# Designing a nanobody against a SWIM-type domain-containing protein

The target is a SWIM-type domain-containing protein from Gammaproteobacteria.

Target sequence: MDNDAFRSTYRAVNERFCPYEKSILTNSCGCALARKFCIAEREGVQCSDEAAQTTCLHLLDLLRQQARFALKSTDTQSALPHAKAMRVQVGGLRGIRAALAPEQPVPSHVDDIRATILAAIEAFGSLEQLPFQLVMQQIAAYQGRKRIRRGGK

Starting nanobody, numbered sequentially along the chain: QVQLQESGGGLVQAGGSLRLSCATSTHLDDLWVMAWFRQAPGKEREFVAVLILNGDKTDYANSVKNRFTISRDNAKNTVYLQMNSLKPEDTAVYYCAAEDLPILDYKPKYFDNWGQGTQVTVSS

Here is the predicted structure of the unmutated complex.
């Protein structure tokens, strides 16, 4: 399948795209509503629920706004777009998990985005009422698949 | 951060055509969305066209629909805006914008990455 045919088919089957598609495909997180598919050896992720998709988009917008504000005084940080996207998505989910269970270690892999979002809404009342200071700490600390430098200590 | 550079603007007579280019510093497959906005003197920046790079979904402002076409060239990391049947009211500075995350809507506030702009002037 050539690139034009792939893109046309992808668009036809994935109108309800998962906003976390890249994070799911790199195995950084999962979601009970995610429906993976494959076209000509290329993978995609669809969301099985439109309202959930909108909620994820709303969460990402809030996280990006907060990250922009929090990074204004250090705007030389995290120059690469791919690193910024993963930091906001996965670091944001890790921050939410930390806020939900502050006595627990922060998970490296967030198994269910939908469950995490629903738990956050229940605990804090709305996505707008997330403890963004804590969440931004996890976004700032997120390094993706960076190796921990601990040689010989 | 994505660096964006527009080119291809200029002076053109009404009814004419121009093709704008937006070169990016990153591979297009690493981006989610690229869009064109324009700003006429004394007006707010307004949406023109959008390309969702995953799947090549496009959308356009009603004022340019069927006259403008957004497209891409992955080999050149470039997105284009083909502008046909130009009118004096198309006169504006045209900006390209990009994001690597899905966005709620095609409004300027959802984009953190912008080019410097290129002037398009359509004379009657």
């Amino acid at each position: 399948m050539d690139n034009d045919a792939f893109r046309s088919t992808y668009r036809a089957v994935n109108e309800r795209f998962c906003p976390y598609e890249k994070s799911i495909l790199t195995n950084s997180c999962g979601c009970a509503l995610a429906r993976k598919f494959c076209i000509a050896e290329r993978e995609g992720v669809q969301c099985s629920d439109e309202a959930a998709q909108t909620t994820c988009l709303h969460l990402l917008d809030l996280l990006r706004q907060q990250a922009r504000f929090a990074l204004k005084s250090t705007d030389t940080q995290s120059a690469l777009p791919h690193a910024k996207a993963m930091r906001v998505q996965v670091g944001g989910l890790r921050g939410i998990r930390a806020a939900l269970a502050p006595e627990q270690p922060v998970p490296s892999h967030v198994d269910d985005i939908r469950a995490t979002i629903l738990a956050a809404i229940e605990a804090f009342g709305s996505l707008e009422q997330l403890p963004f200071q804590l969440v931004m700490q996890q976004i700032a600390a997120y390094q993706g698949r960076k190796r921990i430098r601990r040689g010989g200590k | 951060q994505v660096q964006l550079q527009e080119s291809g603007g200029g002076l053109v007579q009404a009814g004419g055509s121009l093709r704008l280019s937006c070169a990016t510093s990153t591979h297009l497959d690493d981006l989610w969305v690229m869009a064109w906005f324009r700003q006429a003197p004394g007006k707010e920046r307004e949406f023109v066209a959008v390309l969702i790079l995953n799947g090549d979904k496009t959308d356009y402002a009603n004022s340019v629909k069927n006259r403008f076409t957004i497209s891409r060239d992955n080999a050149k990391n470039t997105v284009y805006l083909q502008m046909n049947s130009l009118k004096p009211e198309d006169t504006a500075v045209y900006y390209c914008a990009a994001e690597d995350l899905p966005i709620l809507d095609y409004k300027p506030k959802y984009f953190d990455n912008w080019g410097q702009g290129t002037q398009v002037t359509v004379s009657s």

All structures and outcomes here come from computational prediction, not from measurement.

## Step 1: L101E

Q: Does the substitution L101E weaken or strengthen the nanobody's predicted grip on the target?

A: It weakens it greatly. Leu101, in the binder's CDR3, rests against the target's Arg64, Ala85, Val88 and Gln89. With glutamate there, the model finds no reliable pose, probably because a charge is costly to bury on this largely nonpolar patch. The starting design remains the incumbent, the best so far and the base for the next step.

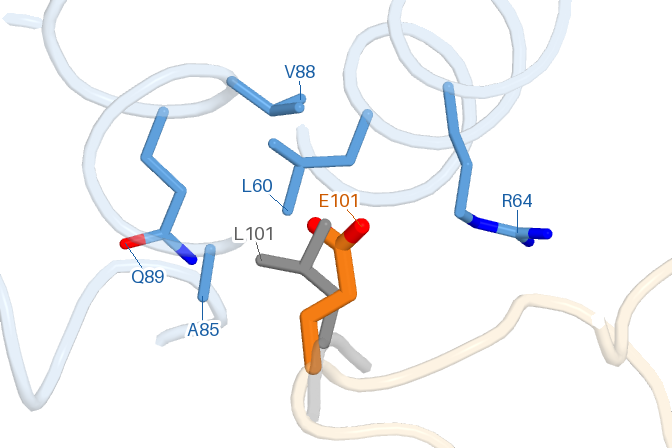
L101E laid onto the earlier pose, with the old side chain gray, the new one orange, and target residues including Arg64, Ala85 and Val88 blue. Dashes in these pictures mark polar contacts in a single prediction; the text counts only contacts that most of the models share.

## Step 2: L101M

Q: True or false: L101M would boost the binder's predicted affinity.

A: True, predicted affinity goes up. Methionine keeps the contacts with the target's Arg64, Ala85 and Val88 and trades Gln89 for Lys84. Elsewhere, binder Gly55 gains a backbone hydrogen bond to target Arg11. Methionine is hydrophobic like leucine but unbranched and more flexible, which may let it follow the surface better. L101M joins the incumbent.

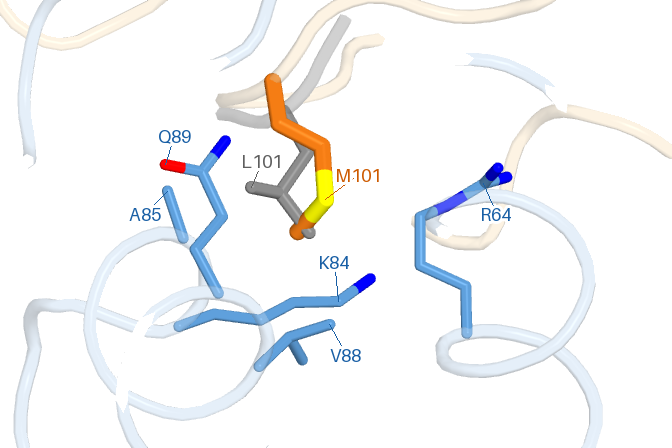
L101M with the target's Arg64, Lys84, Ala85, Val88 and Gln89.

## Step 3: E99D

Q: Does E99D make the modelled binder stickier?

A: No, it is predicted to be less sticky. In CDR3, both Glu99 and the shorter aspartate form salt bridges with the target's Arg64 and Lys84. The binder gains backbone hydrogen bonds from Met101 and Lys109, while its Leu104 loses touch with target His58. These mixed changes do not clearly explain the decline. Glu99 stays.

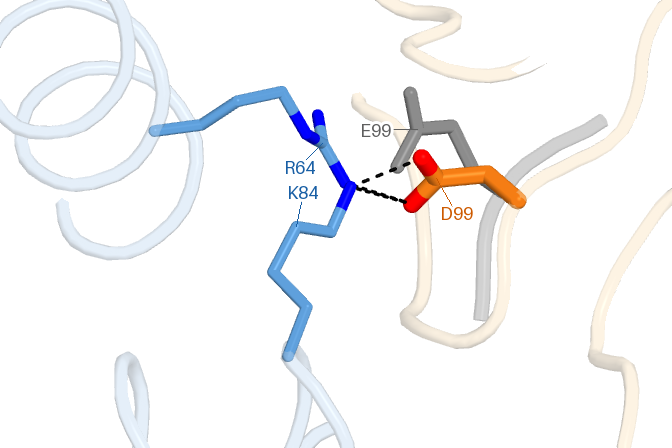
E99D with the target's Arg64 and Lys84.

## Step 4: N54R

Q: Is the N54R variant predicted to be the better binder?

A: Yes, it is predicted better. In CDR2, Asn54 touches target Tyr10 and hydrogen-bonds to Glu21. Arginine lies against both Phe6 and Tyr10, forms a salt bridge with Glu21 and hydrogen-bonds to the backbone of Glu43. Binder Asp29 also gains a salt bridge to target Arg7. A long side chain with a positive tip seems well matched to aromatic rings beside an acid. N54R is carried forward.

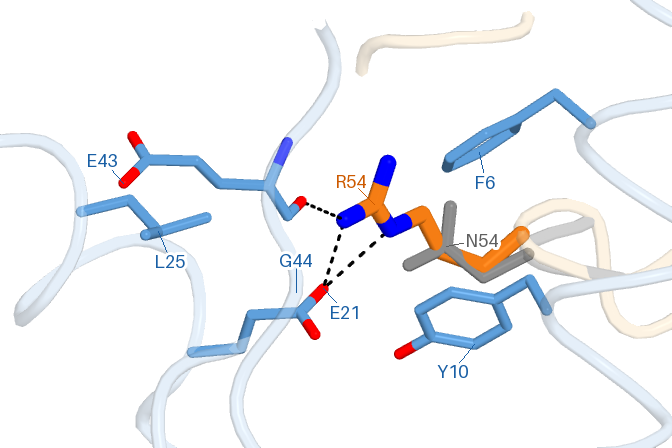
N54R among target residues including Phe6, Tyr10, Glu21 and Glu43.

## Step 5: I103K

Q: Is predicted binding lost with I103K?

A: Yes, it declines steeply. Ile103 in CDR3 only grazes the target's Leu57 and Arg64, yet the lysine variant has no dependable pose. A positive charge near Arg64 may be unwelcome, or isoleucine may help shape the loop; such light contacts cannot settle it. The incumbent keeps Ile103.

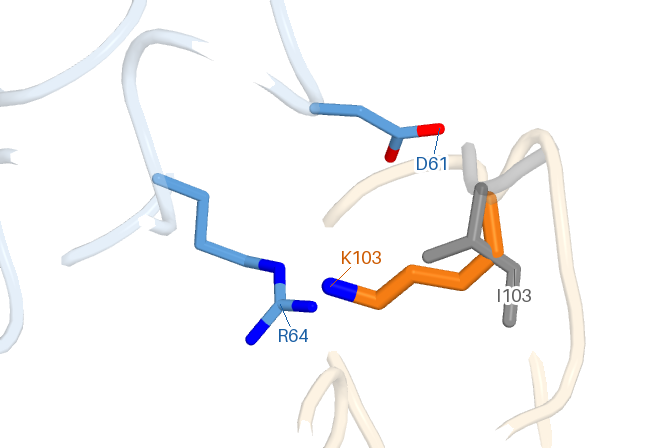
I103K with the target's Asp61 and Arg64.

## Step 6: D100E/P102D

Q: Is this binder improved by D100E/P102D?

A: It appears not; predicted binding worsens sharply. In CDR3, Asp100 sits against the target's Lys84 and Ala85 and hydrogen-bonds to their backbone, while Pro102 rests on Phe17 and Pro19. The variant shifts its pose: Glu100 merely brushes target Lys22, and Asp102 pairs with Arg64. Binder Arg54 leaves target Phe6 and Tyr10 for Phe17. The new salt bridge seems a poor trade, though neither substitution can be blamed alone. Both are dropped.

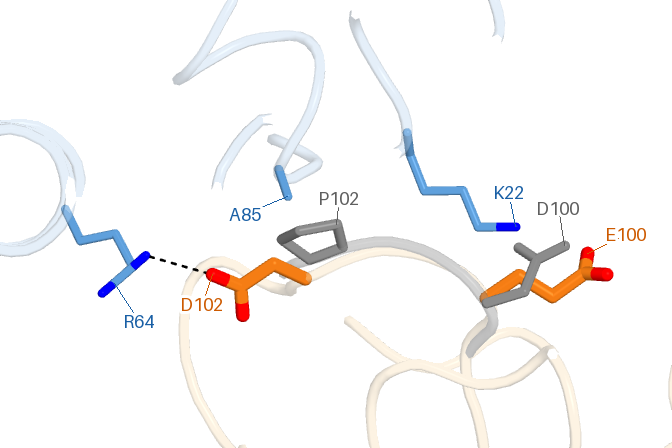
D100E/P102D with the target's Lys22, Arg64 and Ala85, the old binder laid onto the new pose.

## Step 7: E99D

Q: Now that the binder carries Arg54, does E99D weaken or strengthen its predicted grip?

A: It weakens it again. In this incumbent, Glu99 pairs only with target Lys84, whereas aspartate pairs with Arg64 too. Binder Asp100 gains a salt bridge and Pro102 a backbone hydrogen bond, while binder Lys57 loses contact with target Arg11. The cause remains unclear, but extra salt bridges evidently do not guarantee a better prediction. Glu99 is retained.

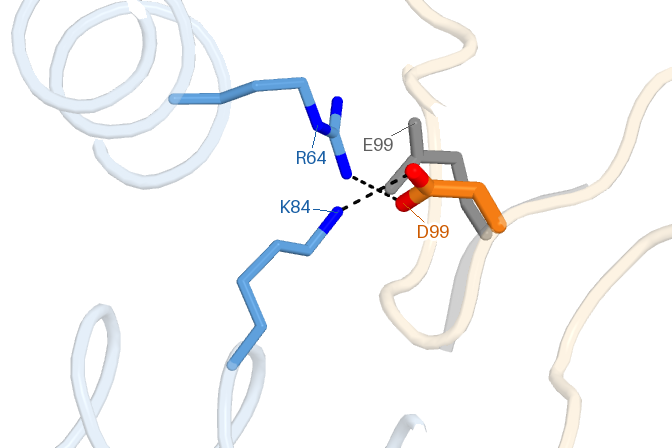
E99D in the Arg54 design, with the target's Arg64 and Lys84.

## Step 8: P102R/K109Q

Q: True or false: P102R/K109Q would raise predicted affinity.

A: False; predicted affinity falls a long way. In the incumbent's CDR3, Pro102 meets the target's Phe17 and Pro19, and the backbone of Lys109 hydrogen-bonds to target Arg68. The variant yields no trustworthy pose. Replacing a compact, rigid proline with a long, charged arginine could disturb both the loop and its nonpolar contact, but K109Q may contribute. Neither is kept.

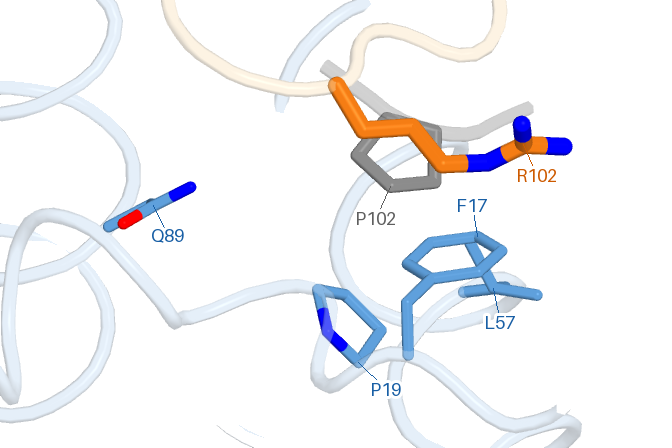
P102R with the target's Phe17, Pro19, Leu57 and Gln89.

## Step 9: D29Y/N113T

Q: Does D29Y/N113T make the modelled binder stickier?

A: No, it is predicted to be far less sticky. Asp29 in CDR1 forms a salt bridge with target Arg7, and Asn113 in CDR3 skims target Lys84. Neither replacement makes lasting contact. Binder Arg54 also loses target Phe6, and framework Arg72 loses target Arg7. Removing the acid beside Arg7 is a plausible cause, although the pair cannot be separated. The incumbent stands.

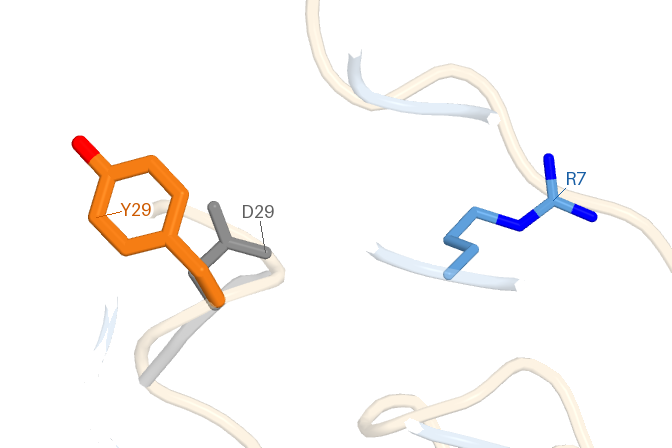
D29Y with the target's Arg7.

## Step 10: R54I

Q: Is the R54I variant predicted to be the better binder?

A: No, it is predicted much worse. Isoleucine still touches target Tyr10 but gives up arginine's contact with Phe6, salt bridge with Glu21 and hydrogen bond to the Glu43 backbone. Binder Lys57 also loses target Arg11. Together with step 4, this suggests the site rewards reach and a positive, hydrogen-bonding tip, which a short hydrophobic side chain lacks. Arg54 stays.

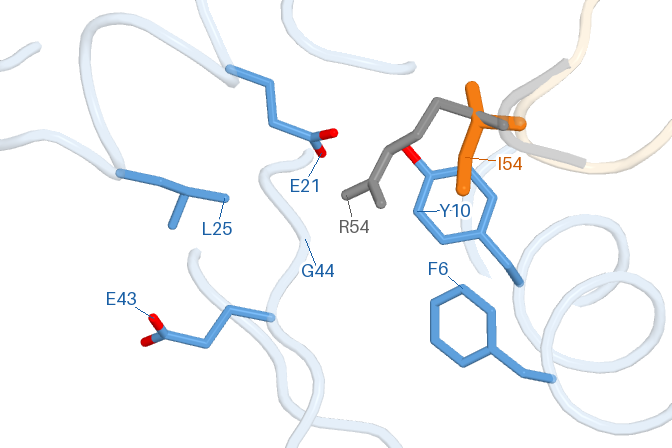
R54I among target residues including Phe6, Tyr10, Glu21 and Glu43.

## Step 11: Y110W

Q: Is predicted binding lost with Y110W?

A: Yes, it drops heavily. Tyr110 in CDR3 lies against target Asp61, and its backbone hydrogen-bonds to target Arg64. Tryptophan keeps Asp61 and adds Gln65 but loses the hydrogen bond, and binder Lys57 again parts from target Arg11. The bulkier ring may push the backbone out of position. The substitution is discarded.

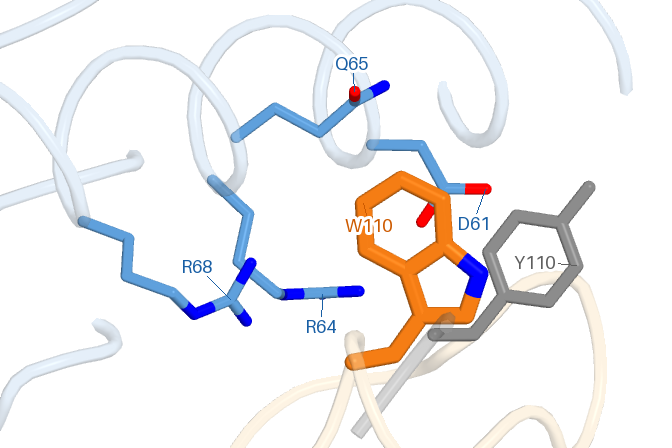
Y110W with the target's Asp61, Arg64, Gln65 and Arg68.

## Step 12: K109L

Q: Is this binder improved by K109L?

A: It appears not; predicted binding is far worse. Leucine preserves this position's backbone hydrogen bond to target Arg68, so the local contacts do not explain the result. The losses lie in other loops, where the binder's Asp29, Arg54 and Lys57 let go of the target's Arg7, Phe6 and Arg11, respectively. Lys109 remains in the incumbent.

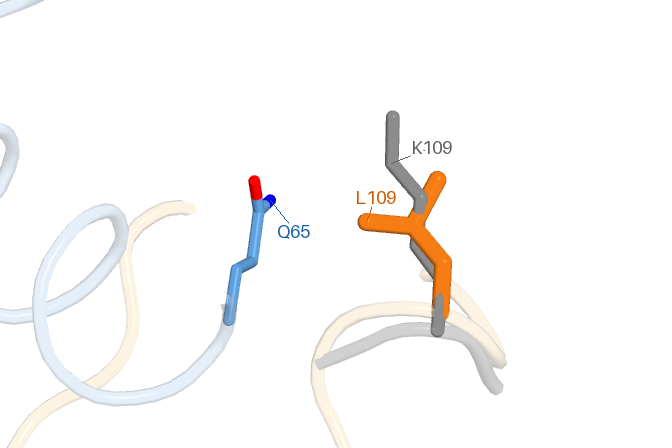
K109L with the target's Gln65.

## Step 13: G55Y/Y110R

Q: Does G55Y/Y110R weaken or strengthen the predicted grip?

A: It strengthens it. In CDR2, Gly55 offers only a backbone hydrogen bond to target Arg11. Tyrosine keeps that bond and settles its ring against Tyr10, Arg11 and Phe17. In CDR3, Arg110 preserves the old contacts with the target's Asp61 and Arg64 and adds a salt bridge to Asp61.

Nearby, binder Lys109 and Asp112 gain contacts with target Arg64, while binder Lys57, Met101 and Leu104 lose some of theirs. Both the aromatic packing and the charge pairing look favorable, but neither is tested alone. The two enter the incumbent together.

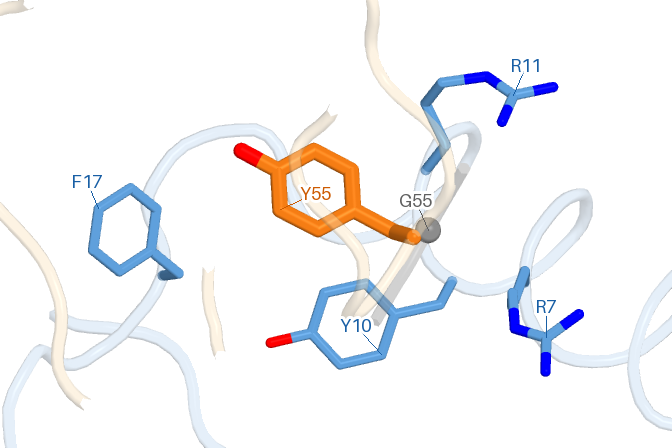
G55Y with the target's Arg7, Tyr10, Arg11 and Phe17.

## Step 14: M101W

Q: True or false: M101W would boost predicted affinity.

A: False; predicted affinity goes down sharply. Met101 now touches the target's Lys84, Ala85 and Val88. Tryptophan leaves Lys84 and spreads to Leu60, Arg64 and Gln89, but the binder loses the Glu99 salt bridge to target Lys84, along with hydrogen bonds from Asp100 and Tyr55. The large, rigid ring probably fits only at its neighbors' expense. Met101 is kept.

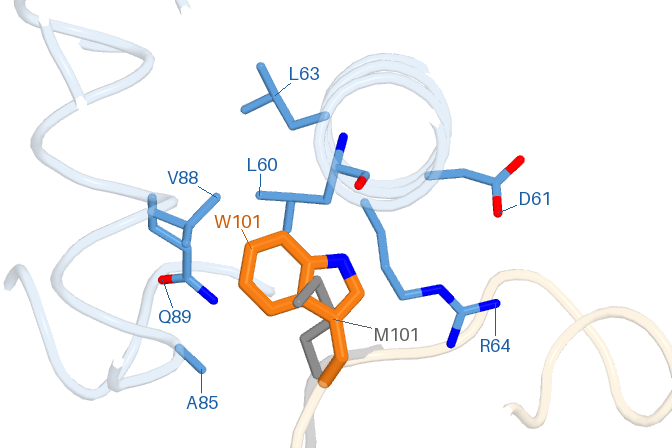
M101W among target residues including Leu60, Arg64, Ala85, Val88 and Gln89.

## Step 15: L53N

Q: Does L53N make the modelled binder stickier?

A: No, it is predicted to be less sticky. Leucine and asparagine at this CDR2 position both make only glancing contact with target Arg7. Binder Asp29 and Glu99 pick up contacts, while Asp100 loses its hydrogen bond to the backbone of target Ala85. Leucine may support the loop's shape, but the contacts give no clear reason. Leu53 stays.

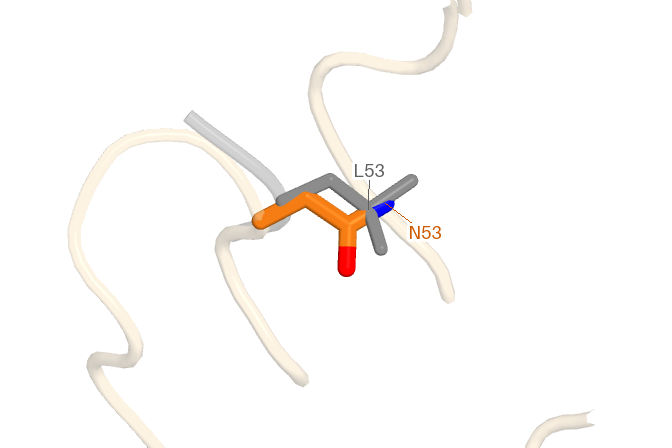
L53N, with no target residue close enough to be drawn.

## Step 16: R54N/R110Y

Q: Is the R54N/R110Y variant predicted to be the better binder?

A: No, it is predicted far worse. Both positions return to their starting residues. Asn54 makes only a hydrogen bond to target Tyr10, giving up Phe6, Glu21 and Glu43, and Tyr110 cannot form the salt bridge to target Asp61. The result fits the earlier evidence for Arg54 but does not show how much Arg110 adds by itself. The incumbent keeps both arginines.

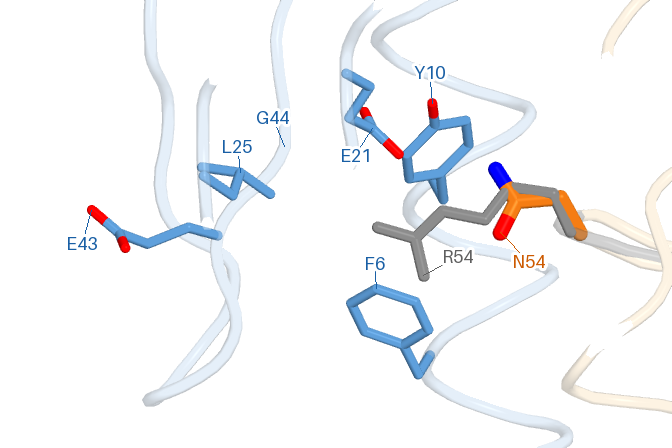
R54N among target residues including Phe6, Tyr10, Glu21 and Glu43.

## Step 17: T26I

Q: Is predicted binding lost with T26I?

A: No, it is preserved at about the same level. Thr26 in CDR1 has no consistent contact with the target, and isoleucine only just reaches target Pro81. The position seems too peripheral for this change to matter. With no clear gain, the incumbent is unchanged.

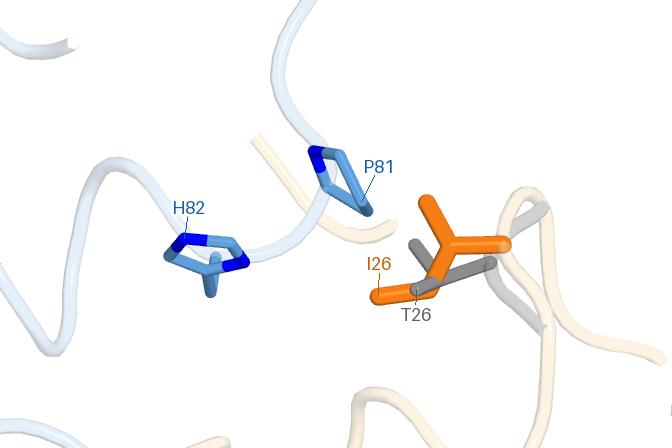
T26I with the target's Pro81 and His82.

## Step 18: I103F/L104Y

Q: Is this binder improved by I103F/L104Y?

A: It appears not; predicted binding worsens greatly. In CDR3, Ile103 grazes target Leu57 and Leu104 rests against it. Phe103 instead leans on target Arg64, while Tyr104 only skims Thr54, Leu57, His58 and Asp61. Despite some gains elsewhere, binder Tyr55 and Lys109 lose backbone hydrogen bonds, and Met101 loses target Lys84. The aromatic rings may be too bulky for this part of the loop, though either could be responsible. Neither is adopted.

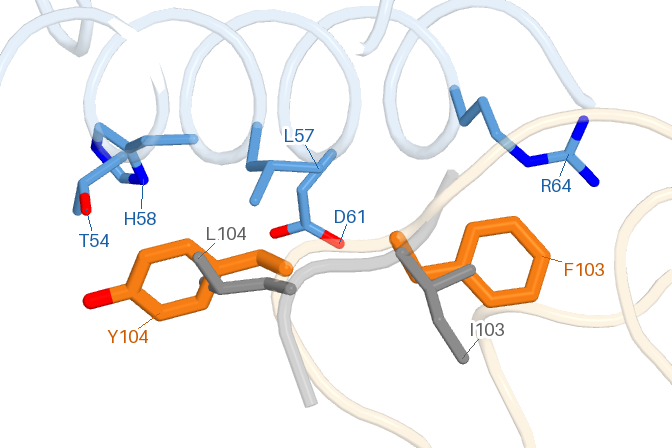
I103F/L104Y with the target's Thr54, Leu57, His58, Asp61 and Arg64.

## What the predictions favor

The best design is the incumbent from step 13, carrying N54R/G55Y/L101M/Y110R. It is predicted to bind far better than the starting nanobody, and its interface is modelled with confidence.

Final sequence: QVQLQESGGGLVQAGGSLRLSCATSTHLDDLWVMAWFRQAPGKEREFVAVLILRYDKTDYANSVKNRFTISRDNAKNTVYLQMNSLKPEDTAVYYCAAEDMPILDYKPKRFDNWGQGTQVTVSS

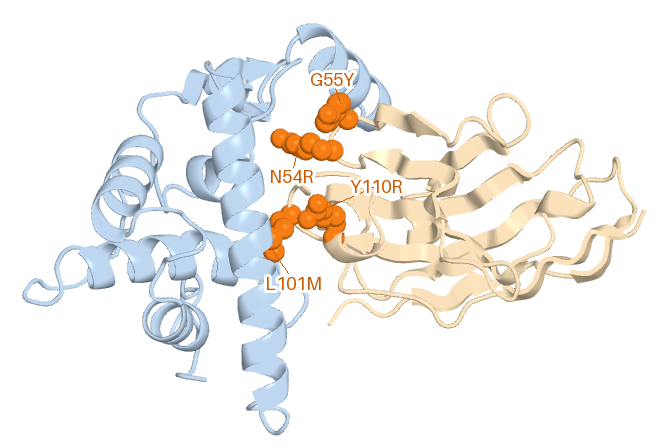
The final complex, with the target pale blue, the binder pale orange and the side chains that differ from the start as orange spheres.

Around the target's N-terminal helix, the predictions favor a long, positive side chain at binder position 54, lying against the target's Phe6 and Tyr10 and reaching Glu21. The binder's Asp29 and Asp56 pair with target Arg7, and its Trp32 and Pro102 cover target Phe17. An aromatic ring at binder position 55 and an arginine at 110, facing target Asp61, are favored as a pair.

In CDR3, the predictions favor a flexible hydrophobic side chain at position 101, with methionine the best of those tried against the target's Ala85 and Val88. Around it, the binder's acids meet the target's basic residues: Glu99 pairs with Lys84, and Asp112 with Arg64, Arg68 and Lys84. Binder Asp100 holds the backbone of target Ala85, and Leu104 covers target Leu57.

The substitutions to avoid in the binder are glutamate at 101, lysine at 103, tryptophan at 101 or 110, isoleucine at 54, aspartate at 99, asparagine at 53 and leucine at 109. Replacing Asp29 or Pro102, or placing aromatic rings at 103 and 104, also fares badly, though only in paired substitutions. Overall, the predictions favor side chains that add well-matched contacts while leaving the binder's existing hold on the target largely intact.